The target is a MoaD/ThiS family protein from Bacillota: MKVKFFALLREITGLKETDAFQGATVRELLESLCAKYGRRLEEWVFAPREAQGPRSLSGNVIILVNGRAIEHLAGLETPLKKTDEVAIFPKLAGG

The starting binder is an antibody Fv: VH: EVQLLESGGGLVQPGGSLRLSCAASGFTLSYYLMMWVRQAPGKGLEWVSSITPSGSVTFYADTVKGRFTISRDNSKNTLYLQMNSLRAEDTAVYYCARESDDSPEAFGYWGQGTLVTVSS VL: QSALTQPASVSGSPGQSITISCTGTSSDIGGYVDISWYQQHPGKAPKLMIYDDSKRPSGVSNRFSGSKSGNTASLTISGLQAEDEADYYCSSSESIGTPVFGTGTKVTVL

Predicted structure:
């Protein structure tokens, strides 16, 4: 699948886009990306845990699958196909 | 409470195989990054292998790559380390560890370890 | 690659402060690489004392503090007590899930 990075995420990854990563879900894809790009990317995409359980999506990013925000899909458990396009944006903080 | 219990250690000849288990309780294993770390007698800690929460990515130290396999059984909440082609230098206490809730680069929960002795 | 370098031993008297260094390359310690510290008493499993360079897990005394500057991380134990006698390991990770441990430091309380 194609993964696109925007804004400061391009600086963290050194890439505008890549097809070198896979995952059956958005969560799996993000885990594979964090394995490569380390803590700097991890802190952008995953929120700290408040209780035991799976990591939640950070409030600092927007993730689109084929142009649709994952909040309107199944969130981190959104299924992915090899032909899908995943775009990752940092959220812009107001003022 | 979070607990980790390793088992499966013992005496084995060089070239032999052994499977270590790490039974987890107090948390769901598949939600966390898990690893194996070993410590030879009188020596320091050495990372061996890790597995991501989804199981989609596994990692191995160069010293064990091709000989050891990390895996898990979610229905049993148990982590495994399959060790093949064992060598004398694999003699160590083997710990399983879980990532901290606050940081995936830190490991806040450890088992008590299981001893593997590789000797003729 | 190579292990992070620590002094083999450090000693102090009760009530003193001691500092343990952990030295590596810029890829091991510098930049965006977070450092953890572990305490290990003889025959026991390691215990996490410091994560993210300077943060303490719940239940760890504020006598333990961590810092990082350049290619060196430091663990400071203030108000040294007999139970602080143990082995101490730093750890870093270039990527998540692949930690590198330091060579270890034996702390002796005189």
């Amino acid at each position: 699948m194609k993964v696109k990075f925007f804004a400061l995420l391009r600086e963290i990854t050194g890439l505008k886009e890549t097809d070198a990563f896979q995952g059956a879900t958005v969560r799996e894809l993000l885990e594979s990306l964090c394995a490569k790009y380390g803590r700097r990317l991890e802190e952008w995409v995953f929120a700290p845990r408040e209780a035991q359980g799976p990591r939640s999506l950070s409030g600092n990013v927007i993730i689109l699958v084929n142009g649709r925000a994952i909040e309107h899909l199944a969130g981190l458990e959104t299924p992915l196909k090899k032909t899908d396009e995943v775009a990752i944006f940092p959220k812009l903080a107001g003022g | 409470e979070v607990q980790l219990l390793e088992s499966g250690g013992g005496l084995v000849q060089p070239g032999g195989s052994l499977r270590l288990s790490c039974a987890a309780s107090g948390f769901t294993l598949s939600y966390y990054l898990m690893m194996w770390v070993r410590q030879a007698p009188g020596k320091g800690l050495e990372w061996v292998s890790s597995i991501t929460p989804s199981g989609s990515v596994t990692f191995y130290a160069d010293t064990v790559k091709g000989r050891f396999t990390i895996s898990r059984d979610n229905s049993k909440n148990t982590l495994y380390l399959q060790m093949n082609s064992l060598r004398a230098e694999d003699t160590a206490v083997y710990y399983c560890a879980r990532e901290s809730d606050d940081s995936p680069e830190a490991f806040g929960y450890w088992g008590q370890g299981t001893l593997v002795t590789v000797s003729s | 690659q190579s292990a992070l370098t620590q002094p083999a031993s450090v000693s102090g008297s009760p009530g003193q402060s001691i500092t343990i260094s952990c030295t590596g390359t810029s890829s091991d310690i510098g930049g965006y690489v977070d450092i953890s510290w572990y305490q290990q008493h003889p025959g026991k499993a390691p215990k996490l004392m410091i994560y993210d360079d300077s943060k303490r897990p719940s239940g760890v005394s504020n006598r333990f503090s961590g810092s990082k500057s350049g290619n060196t991380a430091s663990l400071t134990i203030s108000g040294l007590q007999a139970e602080d006698e143990a082995d101490y390991y730093c750890s870093s990770s270039e990527s998540i899930g692949t930690p590198v441990f330091g060579t270890g430091t034996k702390v002796t309380v005189l």

The site spans a helical stretch (E28 to A35), a charged patch (R39, R40, E42, E43) and a loop (R49 to R55). Binder residues are marked VH or VL, unmarked residues are the target's, and numbering is sequential along each chain. All structures and effects on binding are a model's presumably reasonable guesses, not measurements. Each candidate modifies the baseline, the best design so far.

What does VH P53G/D101S with VL I96Y do? The predicted effect is strongly negative. In the baseline, VH P53 rests against E31, VH D101 against R49, and VL I96 against C34 and E42. The candidate has no reliable pose. A more flexible loop or a crowding tyrosine could be responsible, but the changes cannot be separated.

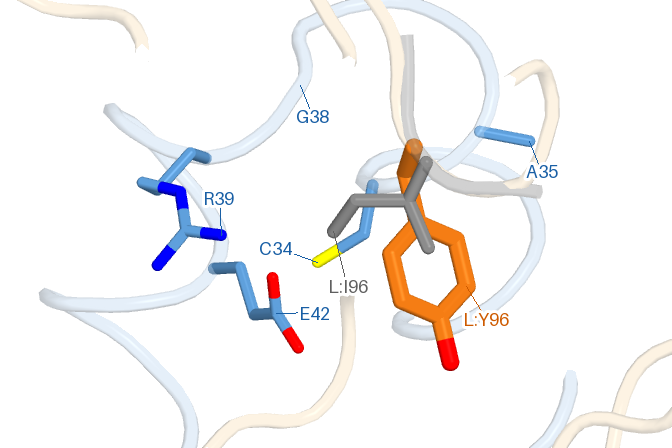
VL I96Y beside C34, A35, G38, R39 and E42, with the old side chain gray, the new one orange and target residues blue. Dashes in these pictures mark polar contacts in a single prediction; some don't hold up in repeat predictions, and the text doesn't count them.

How does VH G26P fare? Its predicted effect is negative. The glycine only grazes Q52, the proline makes no lasting contact, and VH D101 stops packing against R49. Proline restricts the backbone, which may disturb neighboring loops.

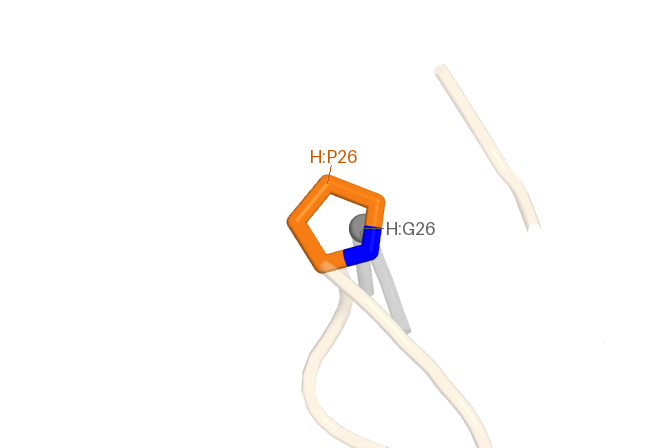
VH G26P, with no target residue near enough to draw.

What follows from VH Y32N? The predicted effect is large and negative. The tyrosine lies against R49 and hydrogen bonds to the G53 backbone. With asparagine, the binder cannot be placed confidently, probably because this short side chain cannot do both jobs.

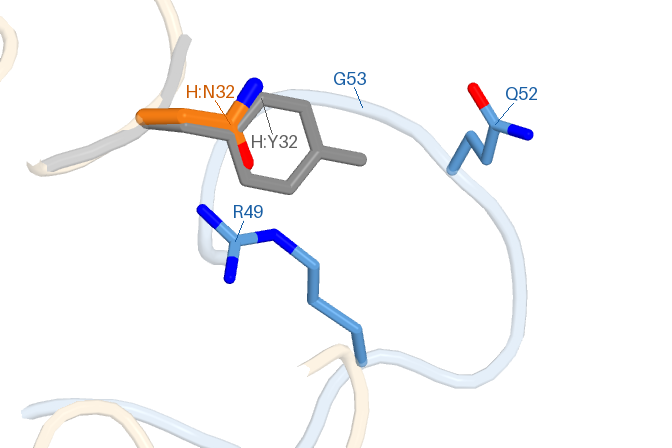
VH Y32N laid onto the baseline's pose, with R49, Q52 and G53.

And VH Y31G, one position earlier? Here the predicted effect is negative. The tyrosine covers G53 and P54 while its backbone hydrogen bonds to R49. Glycine offers no side chain for packing, which may be why the pose becomes uncertain.

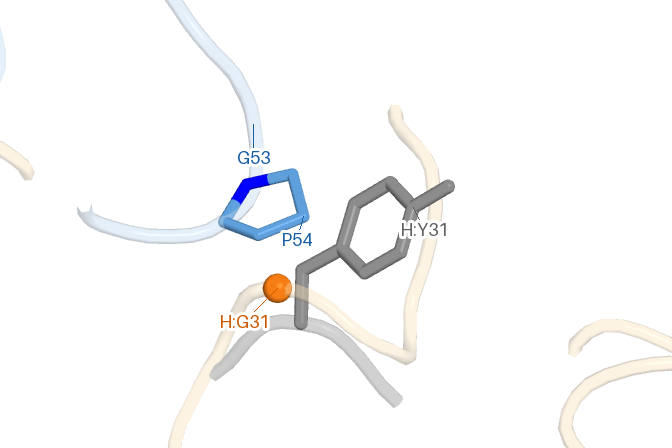
VH Y31G beside G53 and P54.

What comes of VH F27Y/Y32S/E99W? A strongly negative effect is predicted, with no dependable pose. VH F27 only brushes Q52, but VH Y32 engages R49 and G53, and VH E99 forms a salt bridge with R49. Replacing two partners of that arginine is a plausible cause, though neither change is isolated.

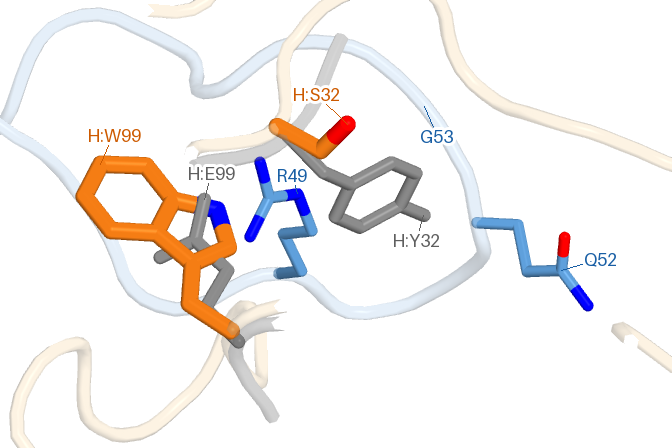
VH Y32S/E99W laid onto the baseline's pose, with R49, Q52 and G53.

How does VH S56P/S103V compare? The predicted effect is negative. VH S56 sits against E28 and VH S103 hydrogen bonds to R39, whereas the candidate's placement is unclear. Valine lacks the hydroxyl and proline constrains its loop, so either could matter.

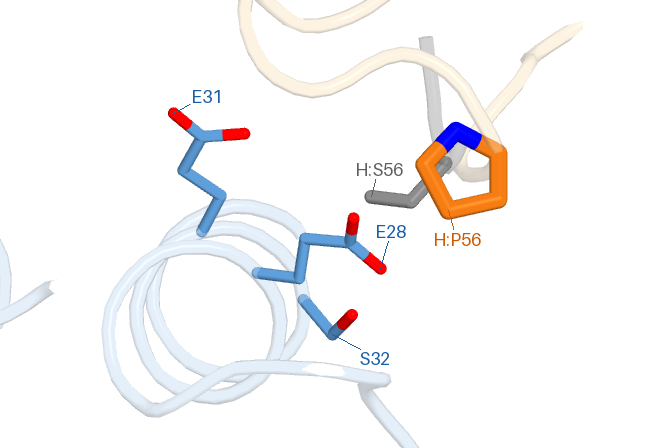
VH S56P beside E28, E31 and S32.

What about VH T58I with VL D34Y? The predicted effect is strongly positive, and both changes enter the baseline. VL D34 forms a salt bridge with R39 but sits near the like charge of E43. The tyrosine packs against both and hydrogen bonds to E43, while R39 gains a salt bridge with VH E105. Trading repulsion for a hydrogen bond is the likely benefit. Neither residue at VH 58 steadily touches the target, although an indirect contribution remains possible.

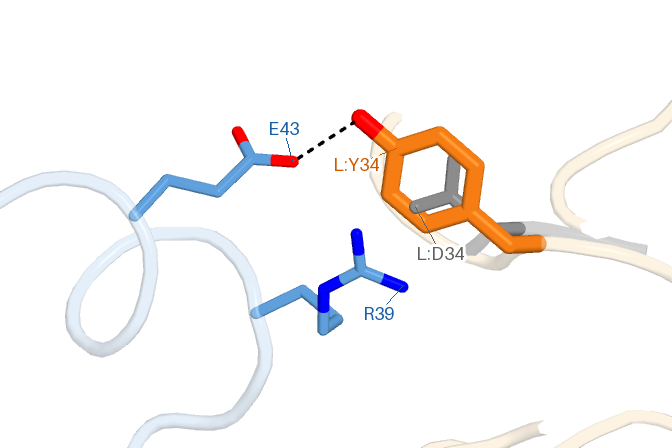
VL D34Y beside R39 and E43.

What happens with VH Y32L and VL Y32S? Together their predicted effect is strongly negative, and no trustworthy pose emerges. The VH tyrosine contacts R49 and G53, and the VL tyrosine lies against R40. Aromatic rings suit arginine's flat charged group, and neither replacement has one, which may explain the result.

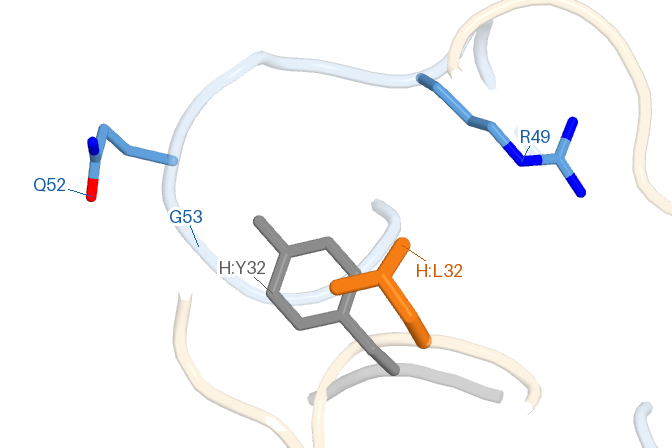
VH Y32L beside R49, Q52 and G53.

Where does VH Y31R/S56T with VL Y32W lead? The predicted effect is sharply negative. In the baseline, VH Y31 covers G53 and P54, VH S56 touches E28 and hydrogen bonds to E31, and VL Y32 meets R40. Positive charge near R49 or added bulk might interfere, but without a reliable pose the cause stays open.

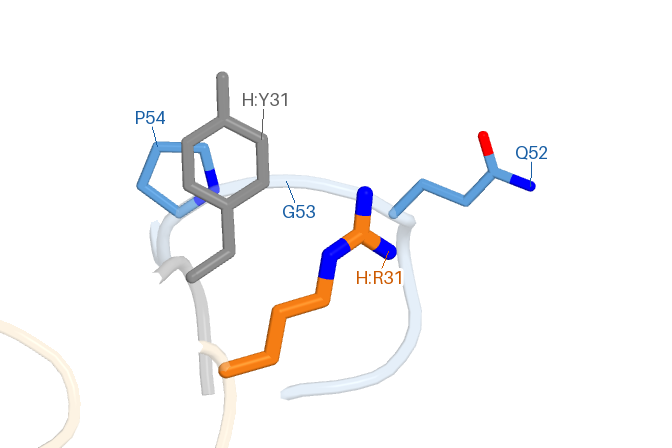
VH Y31R beside Q52, G53 and P54.

What does VH Y31F/V57P do? The predicted effect is about neutral, so the baseline stands. Phenylalanine preserves the packing against G53 and P54 and the backbone bond to R49, suggesting that the tyrosine's hydroxyl is dispensable. Proline touches S32 as valine does, though VH S56 loses its bond to E31.

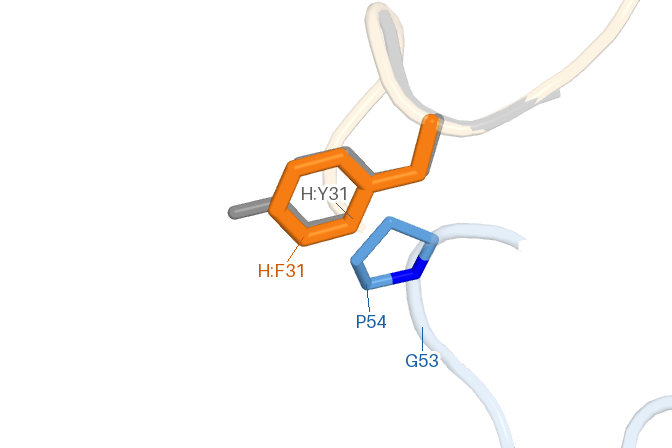
VH Y31F beside G53 and P54.

And VH Y31V? A negative effect is predicted. Valine still reaches G53 and P54, but the backbone bond to R49 disappears, as does the bond from VH Y32 to G53. Alongside the glycine, arginine and phenylalanine candidates, this suggests that an aromatic ring here helps position the binder's loop.

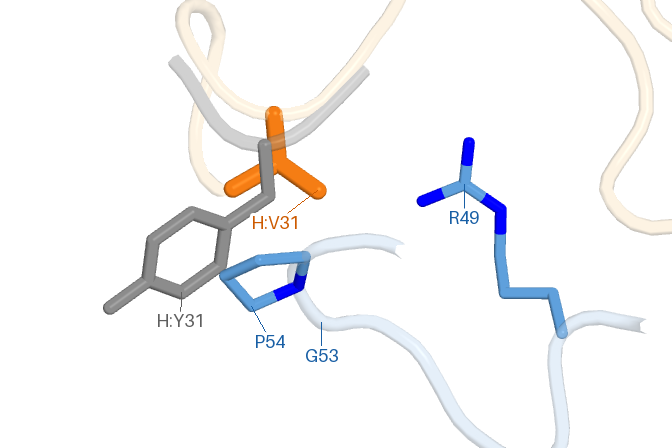
VH Y31V beside R49, G53 and P54.

How does VH T52S fare? Its predicted effect is positive, and it joins the baseline. Both residues hydrogen bond to E31, and with serine, VH V57 also packs against that glutamate. Dropping the methyl group may let the loop settle closer.

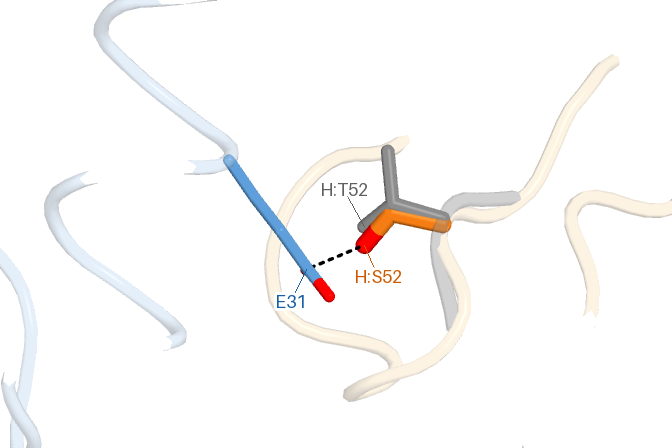
VH T52S beside E31.

What follows from VH D101N? The predicted effect is roughly neutral, and the change is not kept. Asparagine lies against R49 as aspartate does, so the charge seems unnecessary. VL S95 loses a hydrogen bond to the A35 backbone at no evident cost.

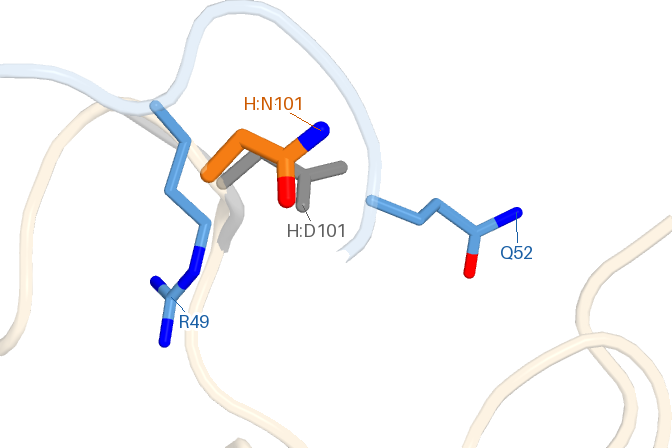
VH D101N beside R49 and Q52.

What about its neighbor, VH D102S? The predicted effect is essentially neutral, leaving the baseline unchanged. Neither side chain holds a steady target contact, which fits that outcome, although VH S54 regains its packing against E28.

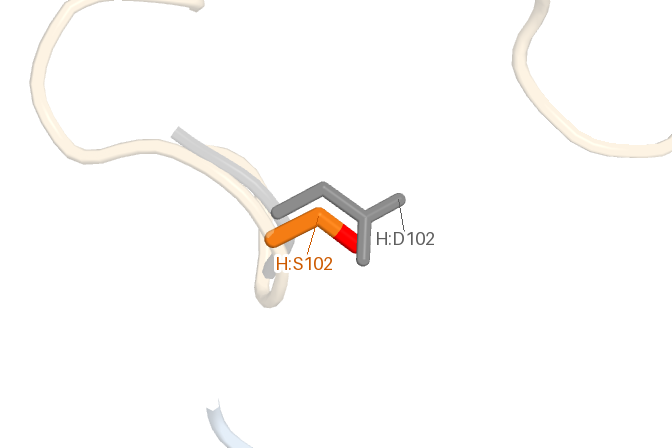
VH D102S, with no target residue near enough to draw.

What comes of VH F59W/D101N/E105S? The predicted effect is positive, and all three changes are kept. Tryptophan takes over the packing against A35, asparagine stays against R49, and serine hydrogen bonds to R39 in place of glutamate's packing and salt bridge. VH R98 also gains a hydrogen bond to Q52. Since VH D101N alone is about neutral, the gain may come from the larger ring, the serine or the combination.

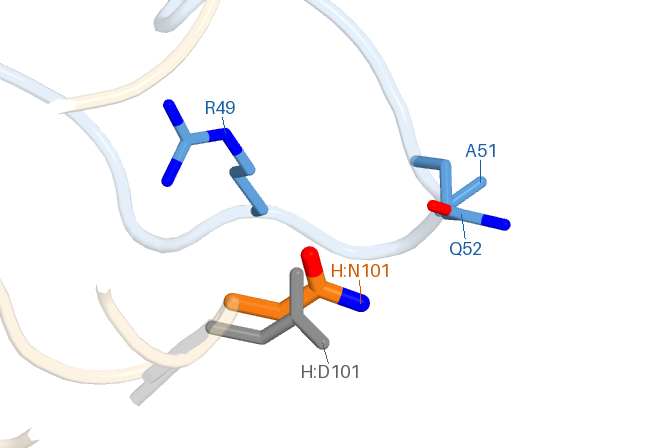
VH D101N beside R49, A51 and Q52.

This candidate is the best overall, carrying VH T52S/T58I/F59W/D101N/E105S and VL D34Y, with a strongly positive predicted effect relative to the start: VH: EVQLLESGGGLVQPGGSLRLSCAASGFTLSYYLMMWVRQAPGKGLEWVSSISPSGSVIWYADTVKGRFTISRDNSKNTLYLQMNSLRAEDTAVYYCARESNDSPSAFGYWGQGTLVTVSS VL: QSALTQPASVSGSPGQSITISCTGTSSDIGGYVYISWYQQHPGKAPKLMIYDDSKRPSGVSNRFSGSKSGNTASLTISGLQAEDEADYYCSSSESIGTPVFGTGTKVTVL

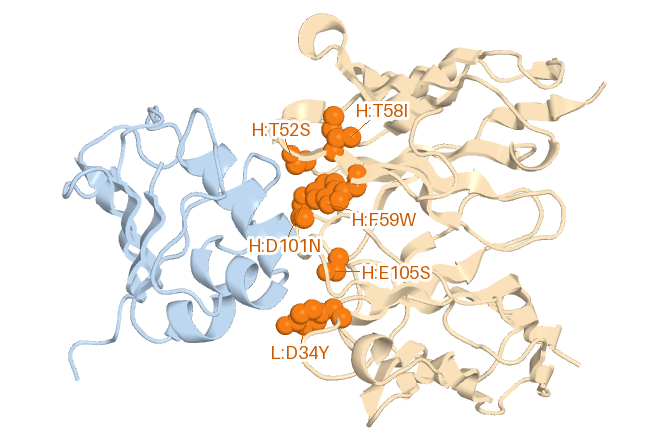
The final complex, with the target pale blue, the binder pale orange and side chains that differ from the start as orange spheres.

At the target's loop, the predictions favor an aromatic ring at VH 31 over G53 and P54, and tyrosine at VH 32 against R49. The acidic VH E99 is retained beside that arginine, while VH 101 accepts aspartate or asparagine. Along the helical stretch, they favor small hydroxyl side chains around E31, particularly serine at VH 52, with serines retained at VH 54 and 56 and an aromatic at VH 59 over A35.

At the charged patch, where the evidence comes from combined changes, the favored design has tyrosines at VL 32 and 34, with VH S103, VH S105 and VL D52 as polar partners for R39. The predictions argue against proline at VH 26, against removing the rings at VH 31 and 32, and probably against a negative charge beside E43.